# A nanobody against a VOC family protein, substitution by substitution

Let us begin with a phenylalanine. It sat on a helix of our target, a VOC family protein from Microbacteriaceae, and the starting nanobody gathered CDR1, CDR3 and framework side chains around it. The rest of the site included strands bearing aromatic residues and loops bearing charged ones.

The target sequence: MSSVPYLFFDGRAREALTFYRGVFGGELELHTLEEFGRSDGSPEAIAHGALSGSVAIFAADEHGAELRMDGLVLALLGAADAVTTAAWFRRLADGGTVTDPLQERPWGDHDGQVMDRFGVRWLLGHSG

The starting binder: EVQLVESGGGVVQPGGSLRLSCAASGFTGSILDVYWYRQAAGIERELIASINFRGRTRYVDSVKGRFTISRDNSENTMYLQMNSLRAEDTGLYYCAAIILLIGPSGGIRAGPYWGQGTLVTVSS

This is the structural model for those sequences.
Amino acid sequence: MSSVPYLFFDGRAREALTFYRGVFGGELELHTLEEFGRSDGSPEAIAHGALSGSVAIFAADEHGAELRMDGLVLALLGAADAVTTAAWFRRLADGGTVTDPLQERPWGDHDGQVMDRFGVRWLLGHSG
Amino acid sequence: EVQLVESGGGVVQPGGSLRLSCAASGFTGSILDVYWYRQAAGIERELIASINFRGRTRYVDSVKGRFTISRDNSENTMYLQMNSLRAEDTGLYYCAAIILLIGPSGGIRAGPYWGQGTLVTVSS
Repeated sequence: MSSVPYLFFDGRAREALTFYRGVFGGELELHTLEEFGRSDGSPEAIAHGALSGSVAIFAADEHGAELRMDGLVLALLGAADAVTTAAWFRRLADGGTVTDPLQERPWGDHDGQVMDRFGVRWLLGHSG
Repeated sequence: EVQLVESGGGVVQPGGSLRLSCAASGFTGSILDVYWYRQAAGIERELIASINFRGRTRYVDSVKGRFTISRDNSENTMYLQMNSLRAEDTGLYYCAAIILLIGPSGGIRAGPYWGQGTLVTVSS
């Protein structure tokens, strides 16, 4: 069992989870404010969203939410084979910023770091 | 299987109090968000109170100050304390929750579940 990030956005939760499904694959489940009868935001805003599968991510919309990743990265180390990890890294980088290219280290493993288009910071890696 | 079971309903005089419970069972995991609804005869159901997993509560104006939503995560039980009850509070009360599930192989998912309701009657 591992922890699952729960990301809060101010209106962008659907966009973000749809992007992450495009990166990682998996099943996307979205539940709107309207579905629960809530009126504290736009009816189409996300009360709870979940991406499940190889990578699990939760997200929701909350008025005034600010996503800040200072001193925090989300790590996917050995979560998939080399080809898949490289593909994930490339897709996360689309619209984002590569902060440390995915590259071979002296001990033979690969890792890299990227901040995606939503400001989420990732560390991805795989063995040799 | 996941079940939400409400209890604590009954007949009470105007001005009285009731405490509703919603017990969640049949899963490994935790309760994230909790919702309480009220449905009077001939009317669409109405969300009346909610509490998210960080403890932020919300209430509709008609119950604000009289009803209090709470939860006990160690018991997987959610509560609605109803004070100063009025005739218009009569109806079927039911809970819903976003529940995080941890599967046998360690897979994690989360989604909504609904209870079946408990009847509250406020009459003299």

Every structure and binding change here was computed, and none was measured. Numbering runs sequentially along each chain, without an antibody scheme. Each mutant was built from, and compared with, the best binder so far, which we will call the parent.

## 1. Leu100Asp

Consider Leu100Asp, in CDR3, where the leucine rested against target Phe58. Relative to the parent, predicted affinity fell sharply. The mutant could not be placed on the target with confidence. Most likely, an aromatic surface could not repay the cost of stripping water from a carboxylate.

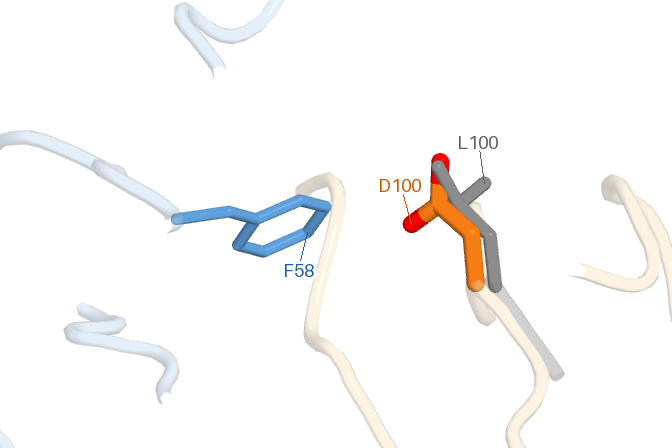
Leu100Asp laid onto the parent's pose near target Phe58, with the old side chain gray, the new one orange and the target blue. Each close-up shows one of several predicted models, with close polar atoms joined by dashes; the description keeps to bonds found in a majority of the models.

## 2. Arg54Asn

Arg54, in CDR2, lay against target Phe8 and formed a salt bridge with target Glu62. Our model suggested that Arg54Asn hindered recognition. The asparagine found no lasting contact, and binder Tyr35 lost its hydrogen bond to target Arg38. A short, neutral amide probably supplied neither the reach nor the charge of arginine.

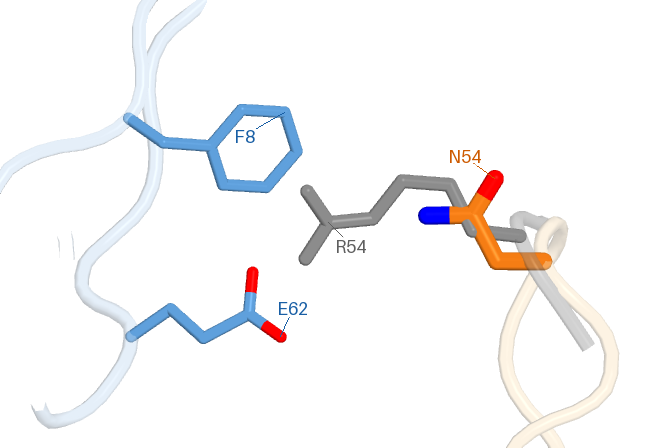
Arg54Asn beside target Phe8 and Glu62.

## 3. Ile102Glu + Pro112Leu

In CDR3, Ile102 touched target Met1, and Pro112 met target His31 and Phe36. Ile102Glu + Pro112Leu rendered the binder less potent in the prediction. The glutamate still touched Met1, but the leucine kept only Phe36, and binder Tyr35 lost its hydrogen bond. Removing proline's rigid ring may have loosened the loop, though either substitution could have been responsible.

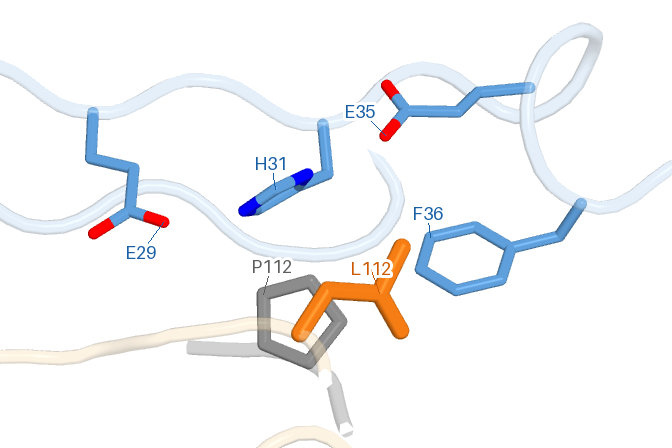
Pro112Leu among target Glu29, His31, Glu35 and Phe36.

## 4. Phe53Val

Phe53, in CDR2, leaned on the target's Tyr6 and Phe8. With Phe53Val, the modelled binder appeared to bind more tightly, and it became the parent. Valine kept both partners, while binder Arg56 gained packing against target Glu62. Perhaps the smaller hydrophobic side chain let the loop settle more comfortably.

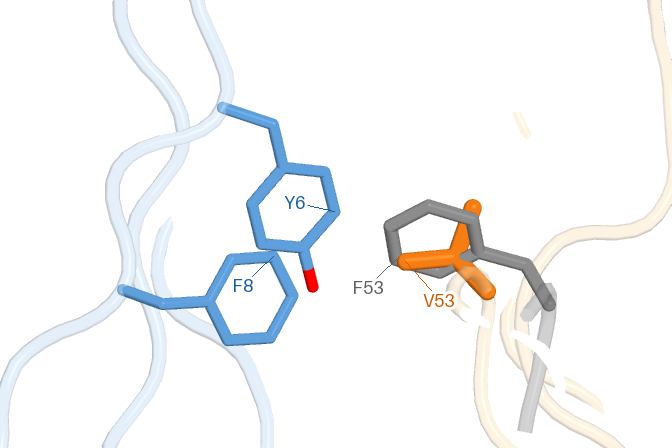
Phe53Val against target Tyr6 and Phe8.

## 5. Arg54Ala + Arg58Asn

Now consider Arg54Ala + Arg58Asn, in CDR2. Arg54 engaged target Phe8 and Glu62, while Arg58 paired with target Asp40, close to the like charge of target Arg38. Predicted affinity was lowered. The alanine only grazed Phe8, and the asparagine touched Asp40 without a salt bridge. Losing the charge pairs presumably outweighed any relief from repulsion.

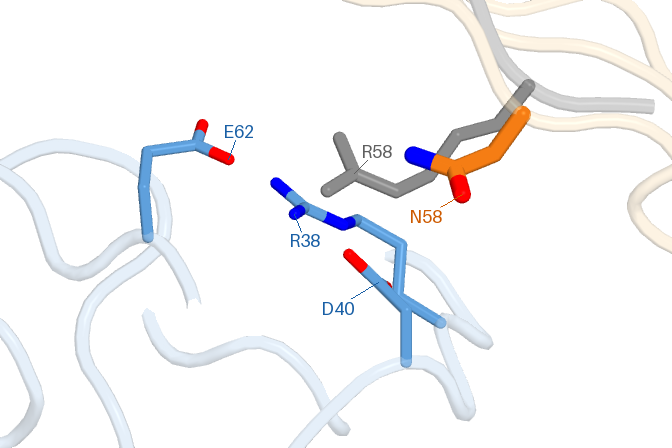
Arg58Asn with target Arg38, Asp40 and Glu62.

## 6. Tyr35His + Arg56Ser

Tyr35, in CDR1, lay against target Phe36 and Arg38, hydrogen bonding to the latter. Arg56, in CDR2, paired with target Glu62 and bonded to the backbone of target His63. Our model suggested that Tyr35His + Arg56Ser impaired recognition. Histidine kept the packing without the hydrogen bond, and serine scarcely reached Glu62. Both were plausibly too short for the polar interactions.

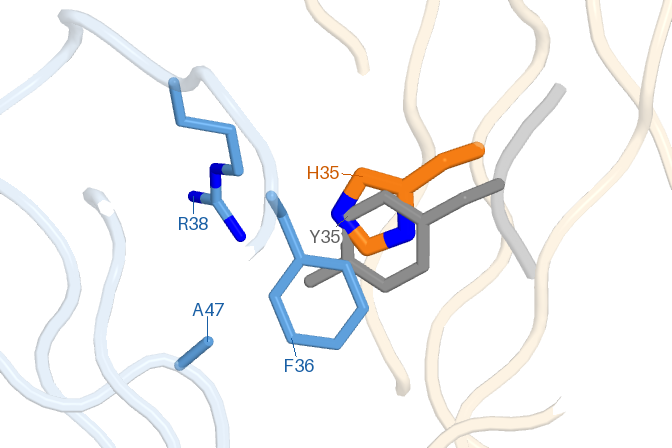
Tyr35His near target Phe36, Arg38 and Ala47.

## 7. Asn52Arg + Arg58Lys

Staying in CDR2, Asn52 hydrogen bonded to target Glu62, and Arg58 paired with target Asp40. Asn52Arg + Arg58Lys made for a less potent binder, by our computation. The new arginine took over the Asp40 salt bridge but pressed against target Arg38, while the lysine had no stable partner. Crowding positive charges and giving up the hydrogen bond may both have cost something.

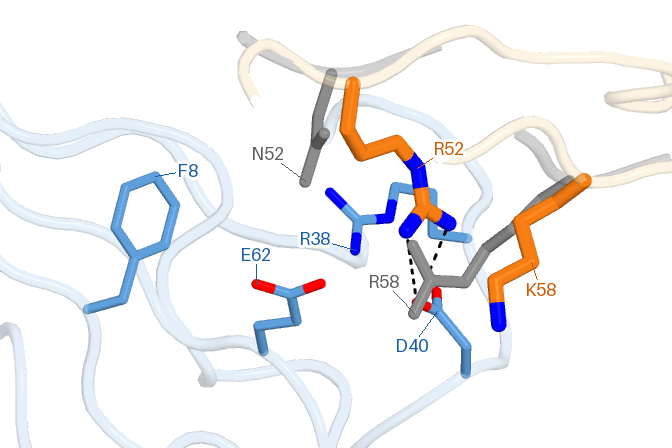
Asn52Arg + Arg58Lys with target Phe8, Arg38, Asp40 and Glu62.

## 8. Arg54Ile + Ile98Ser

Binder Arg54 spanned target Phe8 and Glu62, and Ile98, in CDR3, nestled against target Phe36 and His48. With Arg54Ile + Ile98Ser, the binder was predicted to hold far less tightly. No reliable pose emerged, so we could only infer that removing a charge pair and a hydrophobic contact together was too much.

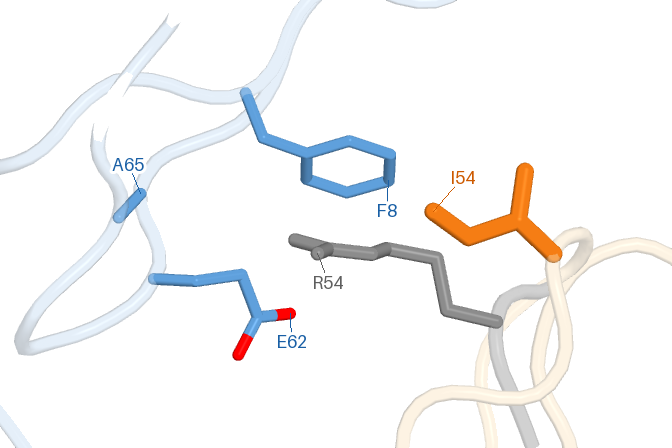
Arg54Ile near target Phe8, Glu62 and Ala65.

## 9. Leu32Ile + Pro112Leu

Take Leu32Ile + Pro112Leu. Leu32, in CDR1, brushed target Tyr6, His48 and Phe58, while binder Pro112 met target His31 and Phe36. Computed affinity dropped. The isoleucine settled on Tyr6, and the new leucine kept only Phe36. Binder Ile108 lost target Val4, and binder Ala110 lost its backbone bond to His48 and its packing on Phe58. This suggested a disturbed CDR3, although Pro112Leu again had a companion.

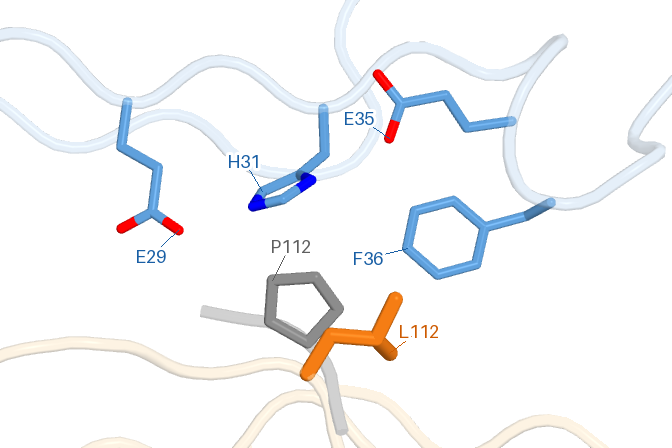
Pro112Leu beside target Glu29, His31, Glu35 and Phe36.

## 10. Ile102Arg + Ile108Glu

In CDR3, Ile102 and Ile108 touched target Met1 and Val4, respectively. Our model suggested that Ile102Arg + Ile108Glu left recognition about the same, and the parent stayed. The arginine held no contact, and the glutamate skimmed target Phe58. Binder Ala110 left Phe58 and moved its backbone bond from target His48 to His31, while binder Leu32 gained packing on His48. Either the isoleucines contributed little or these shifts compensated.

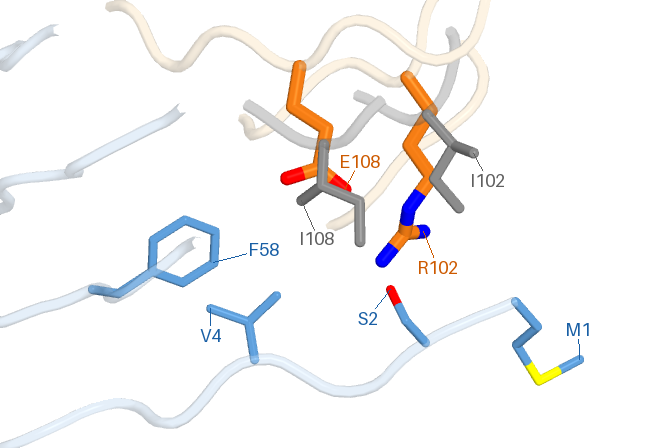
Ile102Arg + Ile108Glu with target Met1, Ser2, Val4 and Phe58.

## 11. Arg54Asp + Ile108Thr

Binder Arg54 contacted target Phe8 and Glu62, and binder Ile108 touched target Val4. Arg54Asp + Ile108Thr rendered the modelled binder far less potent, with no trustworthy pose. Since position 108 had just tolerated a drastic change, suspicion fell on the aspartate, which would have faced Glu62 with a like charge.

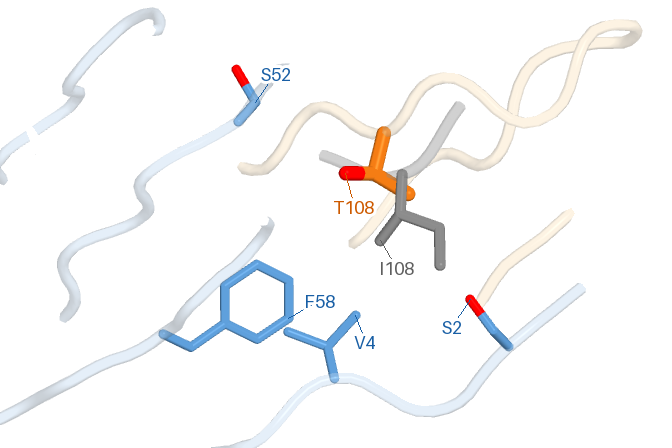
Ile108Thr near target Ser2, Val4, Ser52 and Phe58.

## 12. Arg109Lys + Ala110His

In the parent's CDR3, Arg109 only grazed target Phe58, while Ala110 rested on that ring and bonded through its backbone to target His48. With Arg109Lys + Ala110His, the binder appeared tighter in the model, and both substitutions were carried forward.

The lysine lay against target Glu29. The histidine contacted Glu29, His48 and Phe58, hydrogen bonding to His48 and, through its backbone, to Glu29. Binder Gly111 gained backbone bonds to target Glu29 and His31. Binder Ile98 replaced Pro112 against His31, and binder Ile108 left target Val4. The richer hydrogen bonding probably helped, but the credit belonged to the pair.

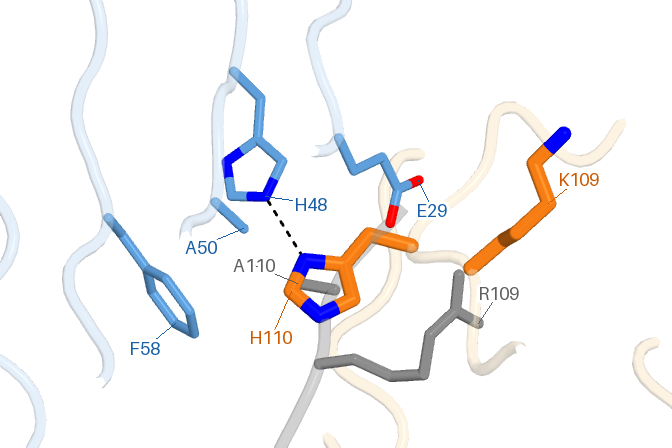
Arg109Lys + Ala110His among target Glu29, His48, Ala50 and Phe58.

## 13. Arg54Val + His110Ala

Consider Arg54Val + His110Ala, which removed the arginine at target Phe8 and Glu62 and the histidine at target Glu29, His48 and Phe58. Against the new parent, predicted affinity was lowered. Valine kept only Phe8, and alanine touched His48 and Phe58 without hydrogen bonds. Binder Arg58 picked up a salt bridge to Glu62, apparently too little to offset the lost polar contacts.

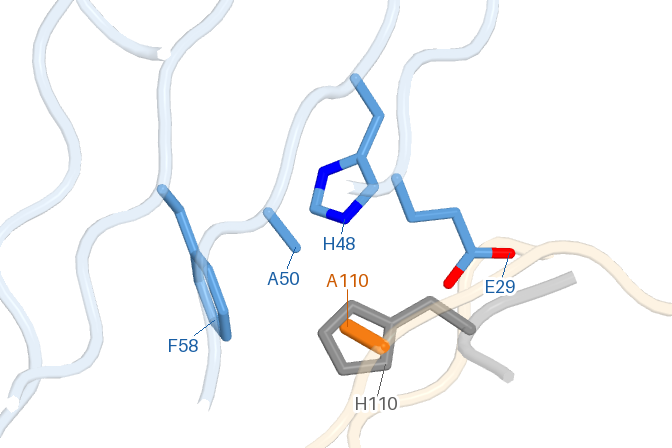
His110Ala with target Glu29, His48, Ala50 and Phe58.

## 14. Arg54Val

What about Arg54Val alone, at that same contact with target Phe8 and Glu62? Our model suggested that it greatly hindered recognition. Valine touched Phe8 but could not pair with Glu62, although binder Arg58 did. Binder Val53 lost Phe8, and binder Tyr35 lost its hydrogen bond. Hydrophobic contact alone seemed insufficient here. The contacts did not explain why this mutant fared worse than the one that also carried His110Ala.

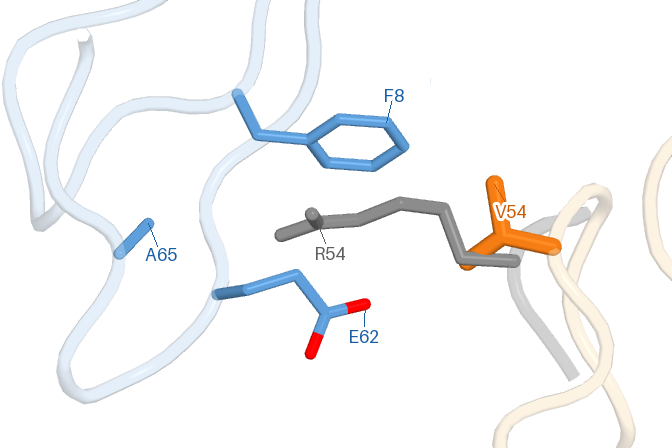
Arg54Val beside target Phe8, Glu62 and Ala65.

## 15. Arg54Asn + Pro112Glu

Binder Arg54 held target Phe8 and Glu62, and binder Pro112 now rested only on target Phe36. Arg54Asn + Pro112Glu rendered the binder much less potent in the prediction. Both new residues kept their aromatic neighbours, but the salt bridge vanished and the glutamate sat near target Glu35. Repulsion there may have compounded the loss of the arginine.

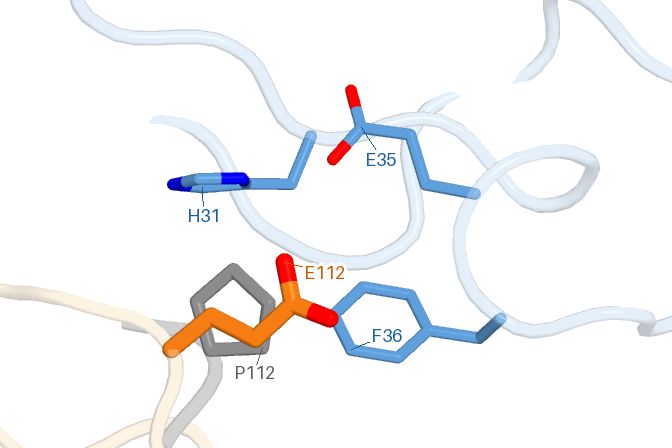
Pro112Glu near target His31, Glu35 and Phe36.

## 16. Asp33Phe + Ile108Val

Asp33, in CDR1, lightly touched target Ala47 and His48, and binder Ile108 just reached target Glu29. With Asp33Phe + Ile108Val, computed binding appeared far weaker. The phenylalanine packed against Ala47 and His48, the valine had no regular partner, and binder Arg56 lost its salt bridge to target Glu62. The bulky ring may have shifted the binder, though it was not tested alone.

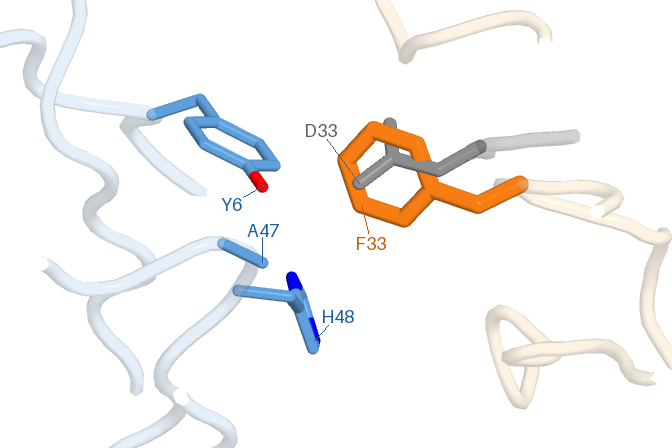
Asp33Phe with target Tyr6, Ala47 and His48.

## 17. Arg54Val + Arg56Ser

Take Arg54Val + Arg56Ser. Both arginines paired with target Glu62, the first also touching target Phe8 and the second the backbone of target His63. Predicted affinity fell steeply. Valine retained Phe8, serine hardly met Glu62, and binder Gly111 lost its bond to target Glu29. Binder Arg58 reached Glu62 but seemingly could not stand in for its neighbours.

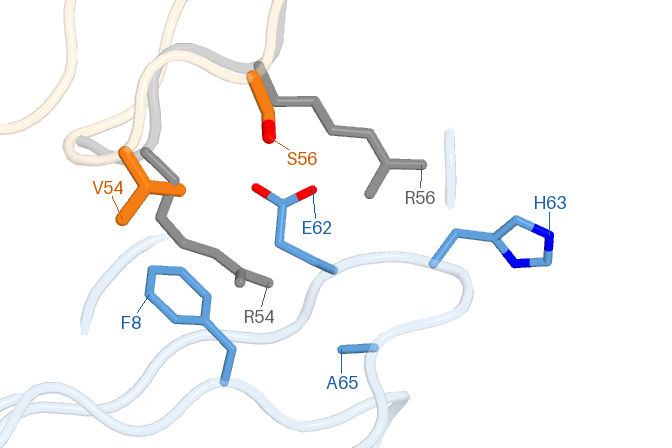
Arg54Val + Arg56Ser near target Phe8, Glu62, His63 and Ala65.

## 18. Tyr35Val

Binder Tyr35 lay against target Phe36 and Arg38 and hydrogen bonded to that arginine. Our model suggested that Tyr35Val severely hindered recognition. Valine touched both residues without the bond. Binder Tyr37 lost its packing on Phe36, and binder Arg58 its salt bridge to target Asp40, although binder Asp33 gained one to Arg38. The tyrosine's ring and hydroxyl probably organized this whole patch.

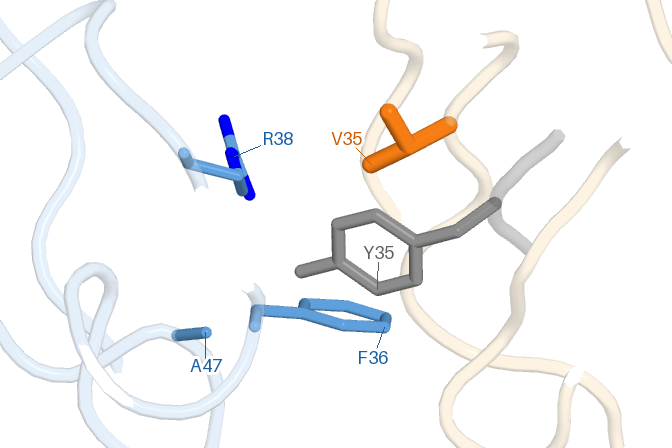
Tyr35Val beside target Phe36, Arg38 and Ala47.

## What this target wanted

The best design was mutant 12, carrying Phe53Val + Arg109Lys + Ala110His, and its predicted binding was far better than that of the starting nanobody.

Its sequence: EVQLVESGGGVVQPGGSLRLSCAASGFTGSILDVYWYRQAAGIERELIASINVRGRTRYVDSVKGRFTISRDNSENTMYLQMNSLRAEDTGLYYCAAIILLIGPSGGIKHGPYWGQGTLVTVSS

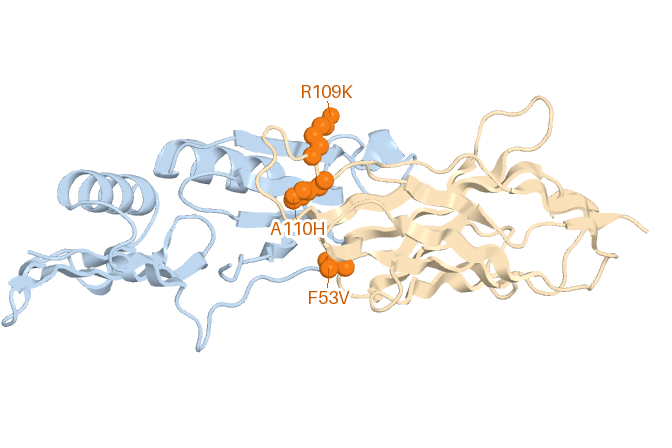
The final complex, with the target pale blue, the binder pale orange and the side chains that differ from the start as orange spheres.

The predictions favored long, positive side chains in CDR2, with Arg54 and Arg56 at target Glu62 and Arg58 at target Asp40. The evidence was firmest for Arg54, since every mutant lacking it fared worse. Beside it, at position 53, a compact valine suited target Tyr6 and Phe8 better than another ring.

Around target Phe36, where we began, they favored binder Tyr35, which could both pack and hydrogen bond to target Arg38. Binder Ile98 and Pro112 seemed useful too, though they were changed only in pairs, and framework Tyr37 went untested. Along the target's strands, the model preferred hydrophobic Leu100 on target Phe58, and Lys109 together with His110 at the patch formed by target Glu29, His48 and Phe58. Binder positions 102 and 108 looked more forgiving.

The things to avoid, by these predictions, were shortening the CDR2 arginines or Tyr35, putting an acid against target Phe58, and probably placing acids near target Glu62 or Glu35 or adding bulk at binder position 33. Keeping a residue in contact was often not enough: the favored side chains packed against the target while also meeting its charges and hydrogen bonds.